Q: What is the target, and where does the binder sit on it?

A: It is a glutaredoxin-like protein from Methanocella. The site consists largely of loops, flanked by helix and strand residues, and offers both hydrophobic side chains and exposed backbone. All structures and effects here are computed predictions, not binding measurements.

Q: The target sequence is: MPDVKIYTQPSCGYCNQLKEYLQKHNISFEDKDITKDRTAMDELIHKYKVRATPLLVYGDKTIVGFNPDEINKVLGSEAGQQAEAGAK

The starting minibinder, 91 residues long, is: SNPDEYYYIMQNGNLWGGLKRIKKNSKSKELRKLAKEVLELFLKAKRSSRFARRIEKALREYKKGDYKKAARRLKRIIRKLKRIIKRERNQ

Here is the predicted structure of the unmutated complex.
């Protein structure tokens, strides 16, 4: 399973930008659609205490919203690892 | 039934992230407390997404260093959020 999880909605513009960014940089991710996955909705609100999308989770780290600089900072050496693995 | 819950999730998470940065990093104790309170109220209020434009304006004021304006705006948002939460509890 990918180490990156994202919590999204289908019509969320920043969610789509986040997916496109991760795909372009060959970062594998699990996409949790909160409109179809009740457990994902409960996790967003009750575990992560957030009523906004997108939410990116990587281990103990979270990023609310789409922020490429923060993504690069959080996923720096790990993003390079994931991209290299995905390229094989 | 949970269709109502995803309708009330703010689609611009960058506004939420901006408030978190004020809460964590602002040198103003007042602004940190106000940002914390807005985030707590957003978690309670189903209709908090309607405040997106107001939050964006407060974040712009904060970024410019207009801390008194940003604080005044966050206080107004808090008052309005408390009214909405009260209505939601009655319904």
């Amino acid at each position: 399973m990918p180490d990156v999880k994202i919590y999204t909605q289908p019509s969320c513009g920043y969610c789509n930008q986040l997916k496109e960014y991760l795909q372009k940089h060959n970062i594998s991710f699990e996409d949790k659609d909160i409109t179809k996955d009740r457990t994902a909705m409960d996790e967003l609100i009750h575990k992560y205490k957030v009523r906004a999308t997108p939410l990116l989770v990587y281990g103990d780290k979270t990023i609310v919203g789409f922020n490429p600089d923060e993504i690069n900072k959080v996923l720096g050496s790990e993003a390079g690892q994931q991209a290299e693995a995905g390229a094989k | 039934s949970n269709p109502d819950e995803y309708y009330y999730i703010m689609q611009n998470g960058n506004l939420w992230g901006g408030l978190k940065r004020i809460k964590k990093n602002s040198k103003s104790k007042e602004l940190r407390k106000l940002a914390k309170e807005v985030l707590e109220l957003f978690l309670k209020a189903k209709r908090s997404s309607r405040f997106a434009r107001r939050i964006e304006k407060a974040l712009r004021e904060y970024k410019k260093g207009d801390y008194k304006k940003a604080a005044r705006r966050l206080k107004r948002i808090i008052r309005k959020l408390k009214r909405i939460i009260k209505r939601e509890r009655n319904q």

How do they meet?

A: The binder's loop from I9 to N12 lies across the site, with Y6, G13, N14, W16 and L43 adding contacts from its helices. This design is the first template. Each candidate is made from the current template and replaces it only by coming out ahead.

Q: What happens with N14→H/W16→H?

A: This candidate comes out far behind in the prediction. In the template, binder N14 rests against target G65 and hydrogen-bonds to the F66 backbone, while binder W16 covers target V50, R51, A52 and V64. With both histidines, the binder cannot be placed reliably, and neither mutation can be singled out.

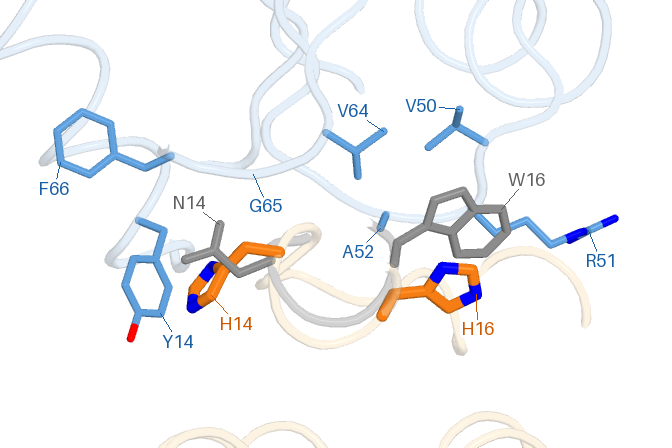
N14→H/W16→H, with old side chains gray, new ones orange and target residues, including V50, V64 and F66, blue. The close-ups each come from a single predicted structure, whose polar contacts are dashed; a bond that most other predictions lack is treated as absent in the text.

Q: And N14→T?

A: It is expected to reduce affinity. Threonine keeps the hydrogen bond to target F66 but loses the contact with G65, and a new hydrogen bond from binder Q11 to target S11 does not compensate. A side chain that branches so near the backbone may fit less snugly here.

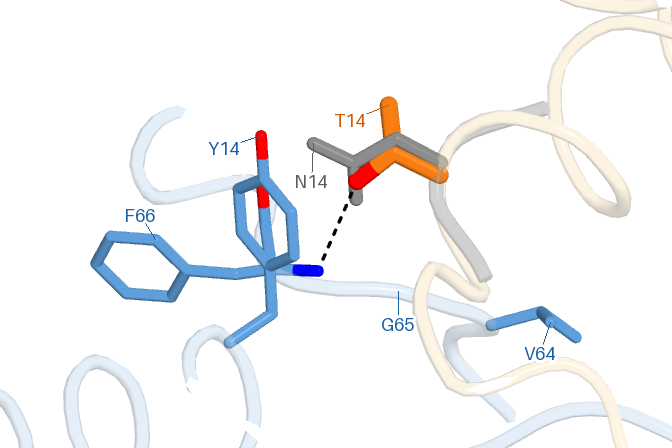
N14→T beside target Y14, V64, G65 and F66.

Q: What about L43→D?

A: The modelled interaction gets much weaker. Binder L43, in the third helix, lies against target K49 and V50, and its backbone hydrogen-bonds to R51. With aspartate, no dependable arrangement emerges. Despite the positive charges nearby, this spot probably needs leucine's nonpolar surface.

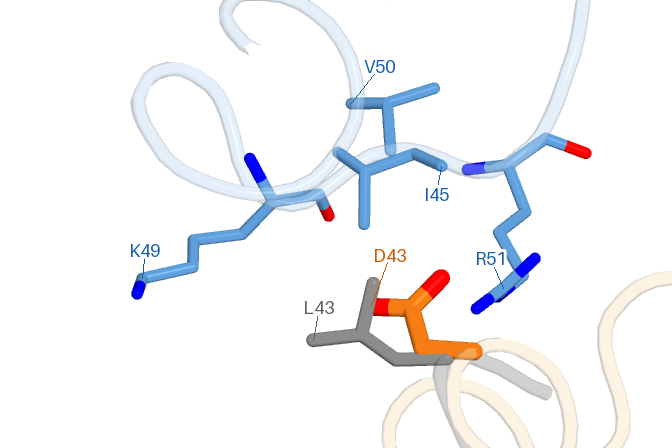
L43→D laid onto the template's pose, near target K49, V50 and R51.

Q: How does Q11→Y/G13→S fare?

A: It is a far poorer predicted binder, with an uncertain placement. Binder Q11 ordinarily touches target C12, and binder G13 pairs backbone to backbone with target T53. Serine might crowd that close approach, or tyrosine might be too bulky for the loop; the pair cannot distinguish these possibilities.

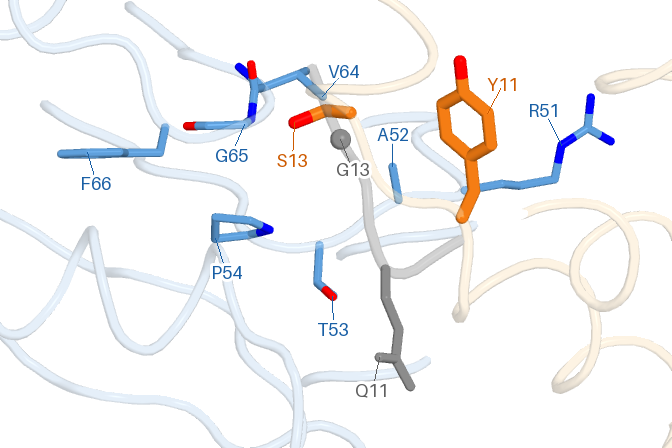
Q11→Y/G13→S with target A52, T53, P54 and V64.

Q: What does I9→K do?

A: It is predicted to be very harmful. Binder I9 nestles among target I34, M41, L44, I45, R51 and A52, with a backbone hydrogen bond to Q9. The lysine candidate finds no convincing position, plausibly because burying a charge in this mostly hydrophobic pocket is costly.

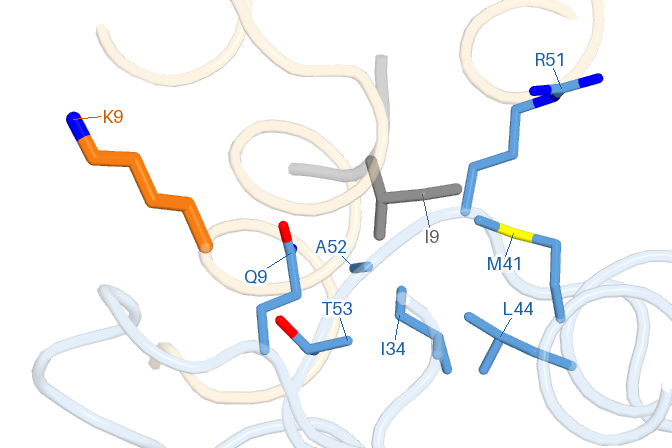
I9→K superimposed on the template's pose, among target I34, M41, L44 and A52.

Q: And W16→Y/K20→N?

A: The pair comes out behind in the prediction. Tyrosine meets the same target residues as tryptophan, while asparagine gives up lysine's faint contact with target T62 and V64. Binder N14 gains packing against target F66, but binder L43 loses its hold on target K49, V50 and R51, which may explain the decline.

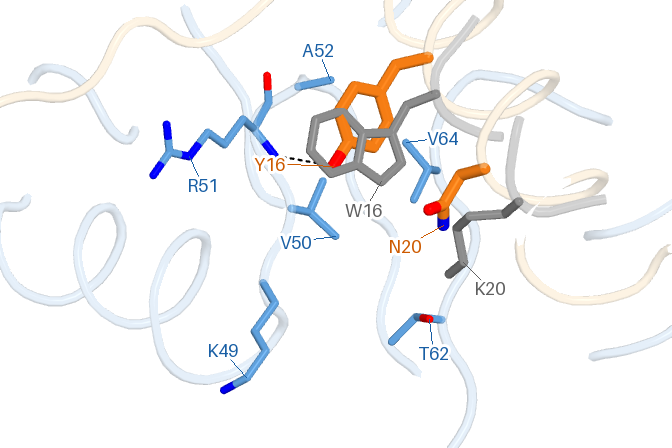
W16→Y/K20→N near target V50, R51, T62 and V64.

Q: What about W16→Y alone?

A: It is expected to reduce affinity sharply, and no reliable complex is predicted. The smaller, more polar ring may cover the target patch around V50 and V64 less well. Why the loss is milder alongside K20→N is unclear from the contacts.

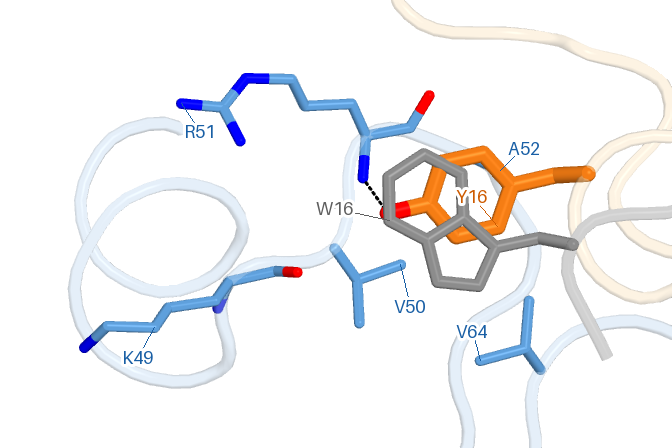
W16→Y facing target V50, R51, A52 and V64.

Q: How does N14→F compare with the template?

A: It falls far behind in the prediction, with the binder's position unresolved. Phenylalanine's side chain cannot hydrogen-bond to the backbone of target F66, and it may be too large for the space beside G65.

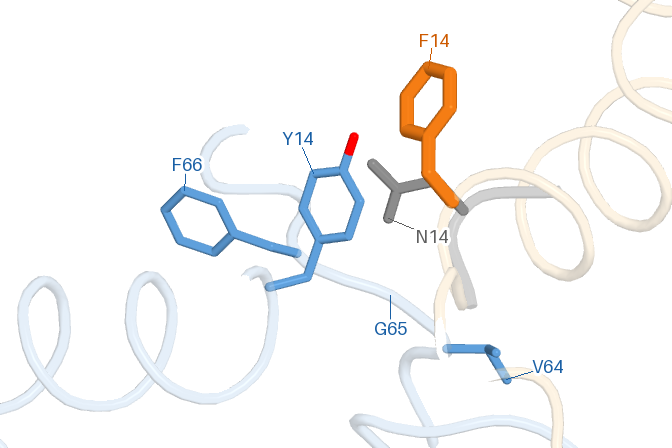
N14→F next to target Y14, G65 and F66.

Q: And N14→D?

A: This is a poorer predicted binder. Aspartate retains the contacts with target G65 and F66 and adds one with target Y14, while binder Q11 gains a hydrogen bond to target S11. The contacts therefore don't explain the loss. Perhaps a negative charge is harder to shield from water than asparagine's neutral amide.

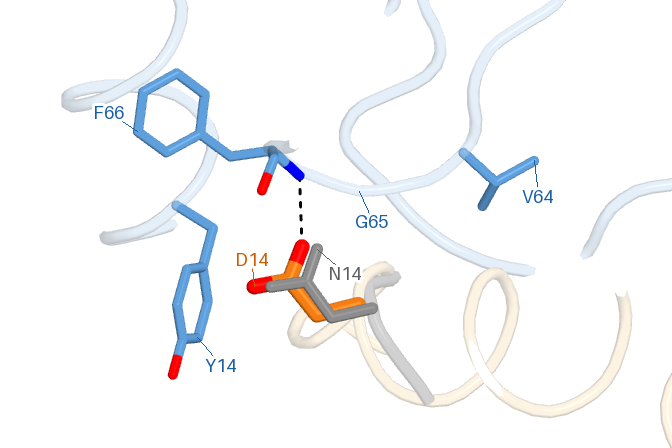
N14→D alongside target Y14, G65 and F66.

Q: What comes of Y6→S/I9→N?

A: The modelled interaction becomes far weaker, with no trustworthy docking. In the template, binder Y6 leans on target T35 from the first helix, and binder I9 fills the hydrophobic pocket. Both mutations remove nonpolar surface, so either could contribute.

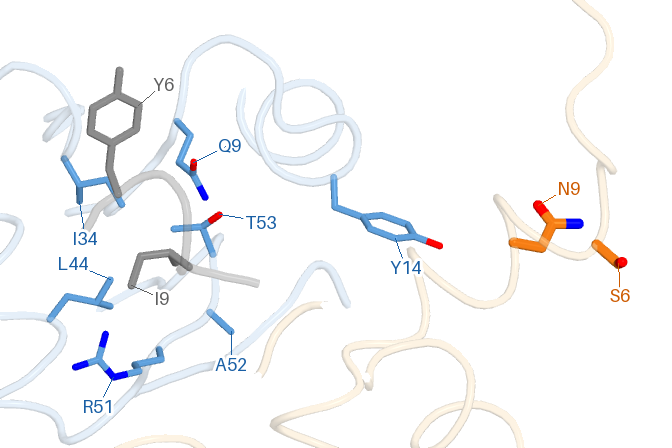
Y6→S/I9→N laid onto the template's pose, with target Q9, I34, L44 and A52.

Q: And I9→D/N14→V?

A: Together they are predicted to be very harmful, leaving the complex poorly defined. Aspartate brings a charge to isoleucine's pocket, and valine has no polar side-chain group to offer the backbone of target F66. Their shares of the loss cannot be separated.

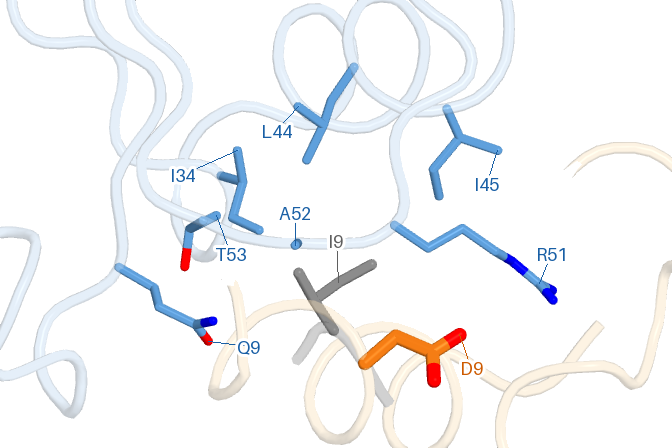
I9→D amid target I34, L44, I45 and A52.

Q: What is the effect of W16→M?

A: It is expected to reduce affinity. Of tryptophan's target partners, methionine keeps only V64, and the binder shifts. Binder E5 gains a salt bridge to target R51, and binder Y6 picks up target Q9 and I34, but binder I9 loses target Q9, L44 and I45. The broad tryptophan ring may thus help keep the loop seated too.

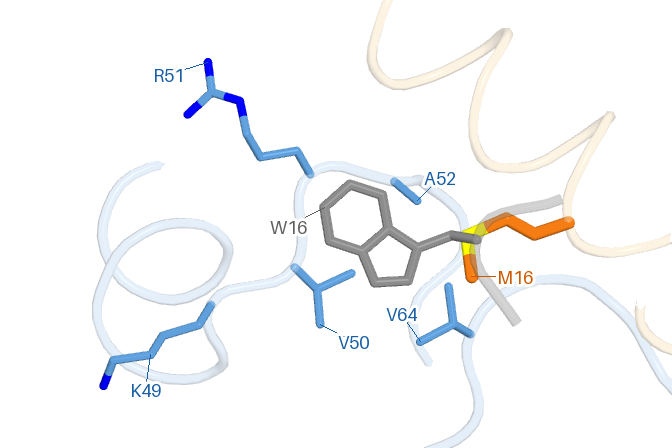
W16→M opposite target V50, R51, A52 and V64.

Q: What about N12→P?

A: The candidate is a much poorer predicted binder and has no clear placement. Binder N12 normally lies against target Y14. Proline restricts the backbone and removes its amide hydrogen, which could distort the loop just before binder G13 meets target T53.

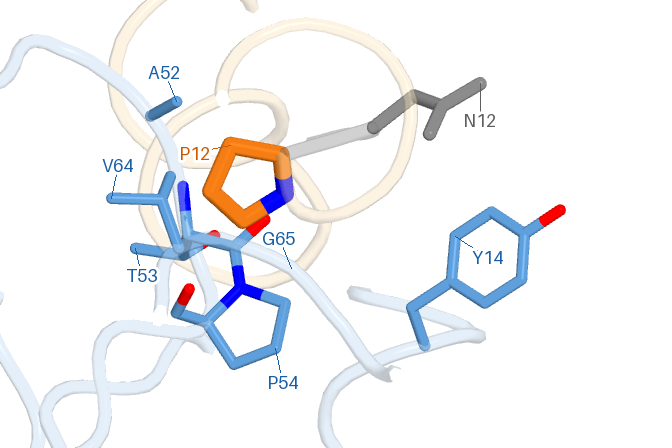
N12→P overlaid on the template's pose, near target Y14, T53 and P54.

Q: How does S48→P fare?

A: It comes out ahead in the prediction and becomes the template. Binder S48, in the fourth helix, has no consistent target contact, whereas proline just grazes target R51. Binder Y7 also gains contact with target M41. Proline's rigidity may steady this part of the binder in a useful shape.

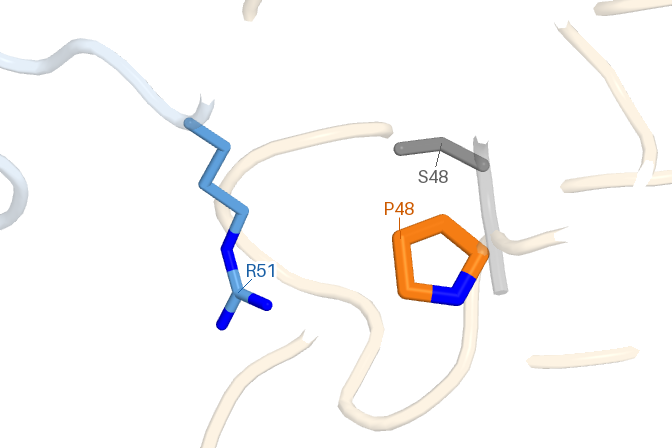
S48→P with target R51.

Q: And K44→E/K46→R?

A: The pair is predicted to be helpful, and both mutations join P48 in the template. Binder position 44 makes no lasting target contact before or after, and position 46 only brushes target R51 with either side chain. The contacts don't account for the gain, and neither mutation can take sole credit.

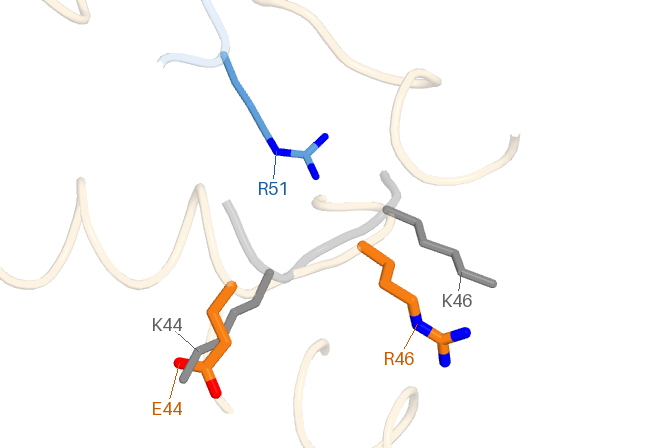
K44→E/K46→R shown with target R51.

Q: What does I9→N do on this template?

A: It is expected to reduce affinity greatly, and the binder's position becomes uncertain. Binder Y6 is unchanged here, so replacing isoleucine is enough by itself. Even an uncharged polar side chain seems ill suited to the pocket lined by target I34, M41, L44 and I45.

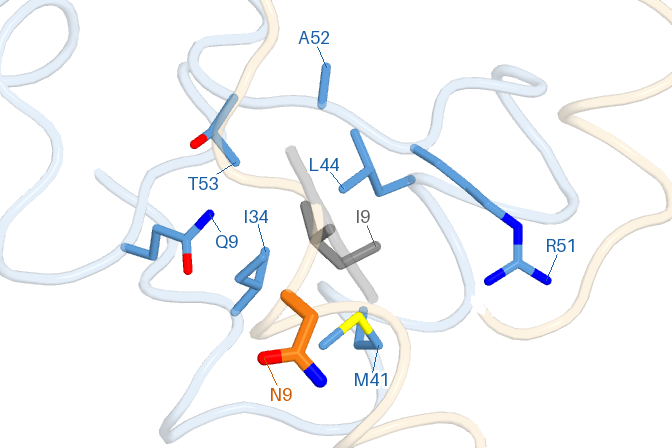
I9→N placed on the template's pose, among target I34, M41 and L44.

Q: What about M10→H/R46→Y?

A: That candidate lands far behind in the prediction, without a credible arrangement. Binder M10 touches target A52 and makes backbone-to-backbone hydrogen bonds with R51 and T53, while binder R46 merely skims target R51. Disturbing M10 looks the likelier cause, but neither mutation appears alone.

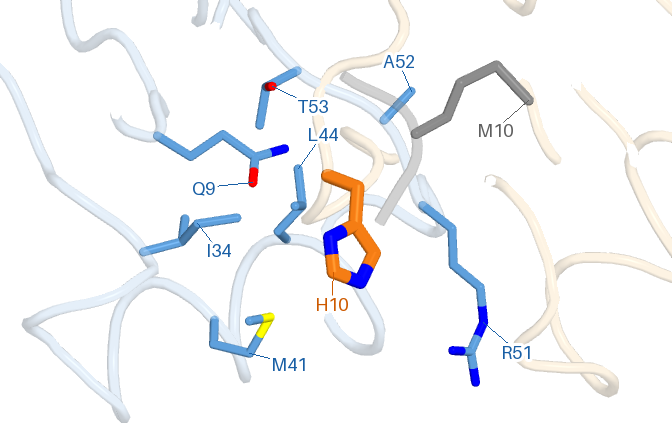
M10→H laid onto the template's pose, beside target R51, A52 and T53.

Q: And A45→V?

A: The modelled interaction gets much stronger, making this the new template. Alanine and valine at this binder loop position both hydrogen-bond to target R51 through the backbone, so the differences lie elsewhere. Binder K20 gains a hydrogen bond to target T62, binder R21 a salt bridge to target E70, and binder R46 a backbone hydrogen bond to target R51, although binder L43 loses contact with target V50. Valine may firm up the loop and adjust how the neighboring helices sit.

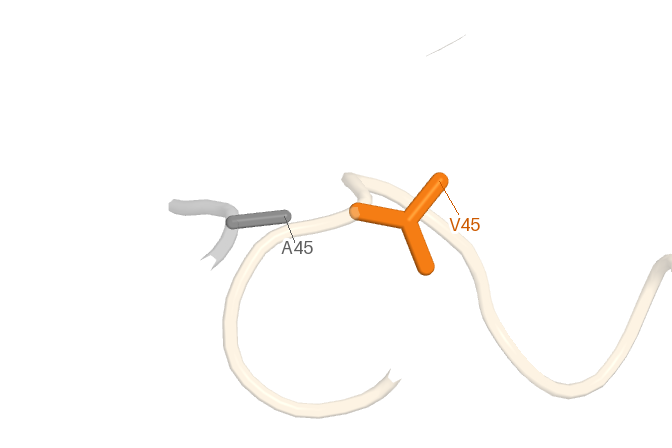
A45→V, with no target residue near enough to be drawn.

Q: Which candidate is best overall?

A: The one carrying K44→E/A45→V/K46→R/S48→P, a far better predicted binder than the start, with a confidently modelled interface.

Its sequence is: SNPDEYYYIMQNGNLWGGLKRIKKNSKSKELRKLAKEVLELFLEVRRPSRFARRIEKALREYKKGDYKKAARRLKRIIRKLKRIIKRERNQ

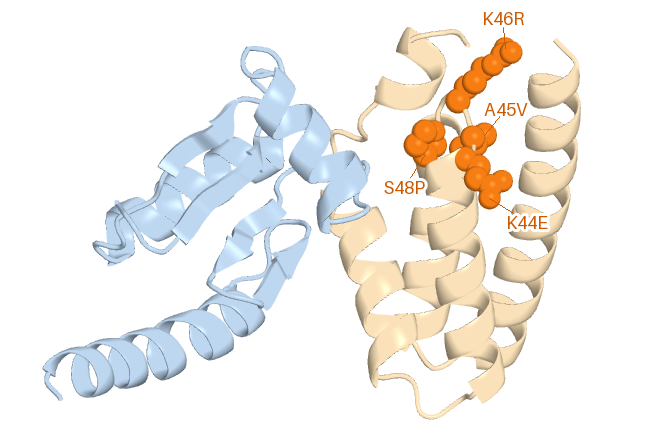
The whole final complex, with the target pale blue, the binder pale orange and side chains that differ from the start as orange spheres.

Q: So what does this target want from a binder?

A: The predictions favor hydrophobic anchors on the binder: I9 in the pocket around target I34, M41, L44 and I45, W16 across target V50, A52 and V64, and L43 beside target K49 and R51. They also favor keeping binder M10 and G13, whose backbones pair with target T53, and a small neutral amide at binder position 14 for the backbone of target F66.

Around that core, they favor V45 and P48 in the binder, along with the E44/R46 pair. In the best model, the backbones of binder Y8, M10, F42, L43, V45 and R46 hydrogen-bond to target R51, while the binder's basic K20 and R21 reach target T62 and E70.

They disfavor charged or polar residues at binder position 9, aspartate at 43, proline at 12, tyrosine or methionine at 16, and threonine, aspartate or especially phenylalanine at 14. The predicted gains come from leaving the central contacts intact and adjusting the binder segment beside target R51.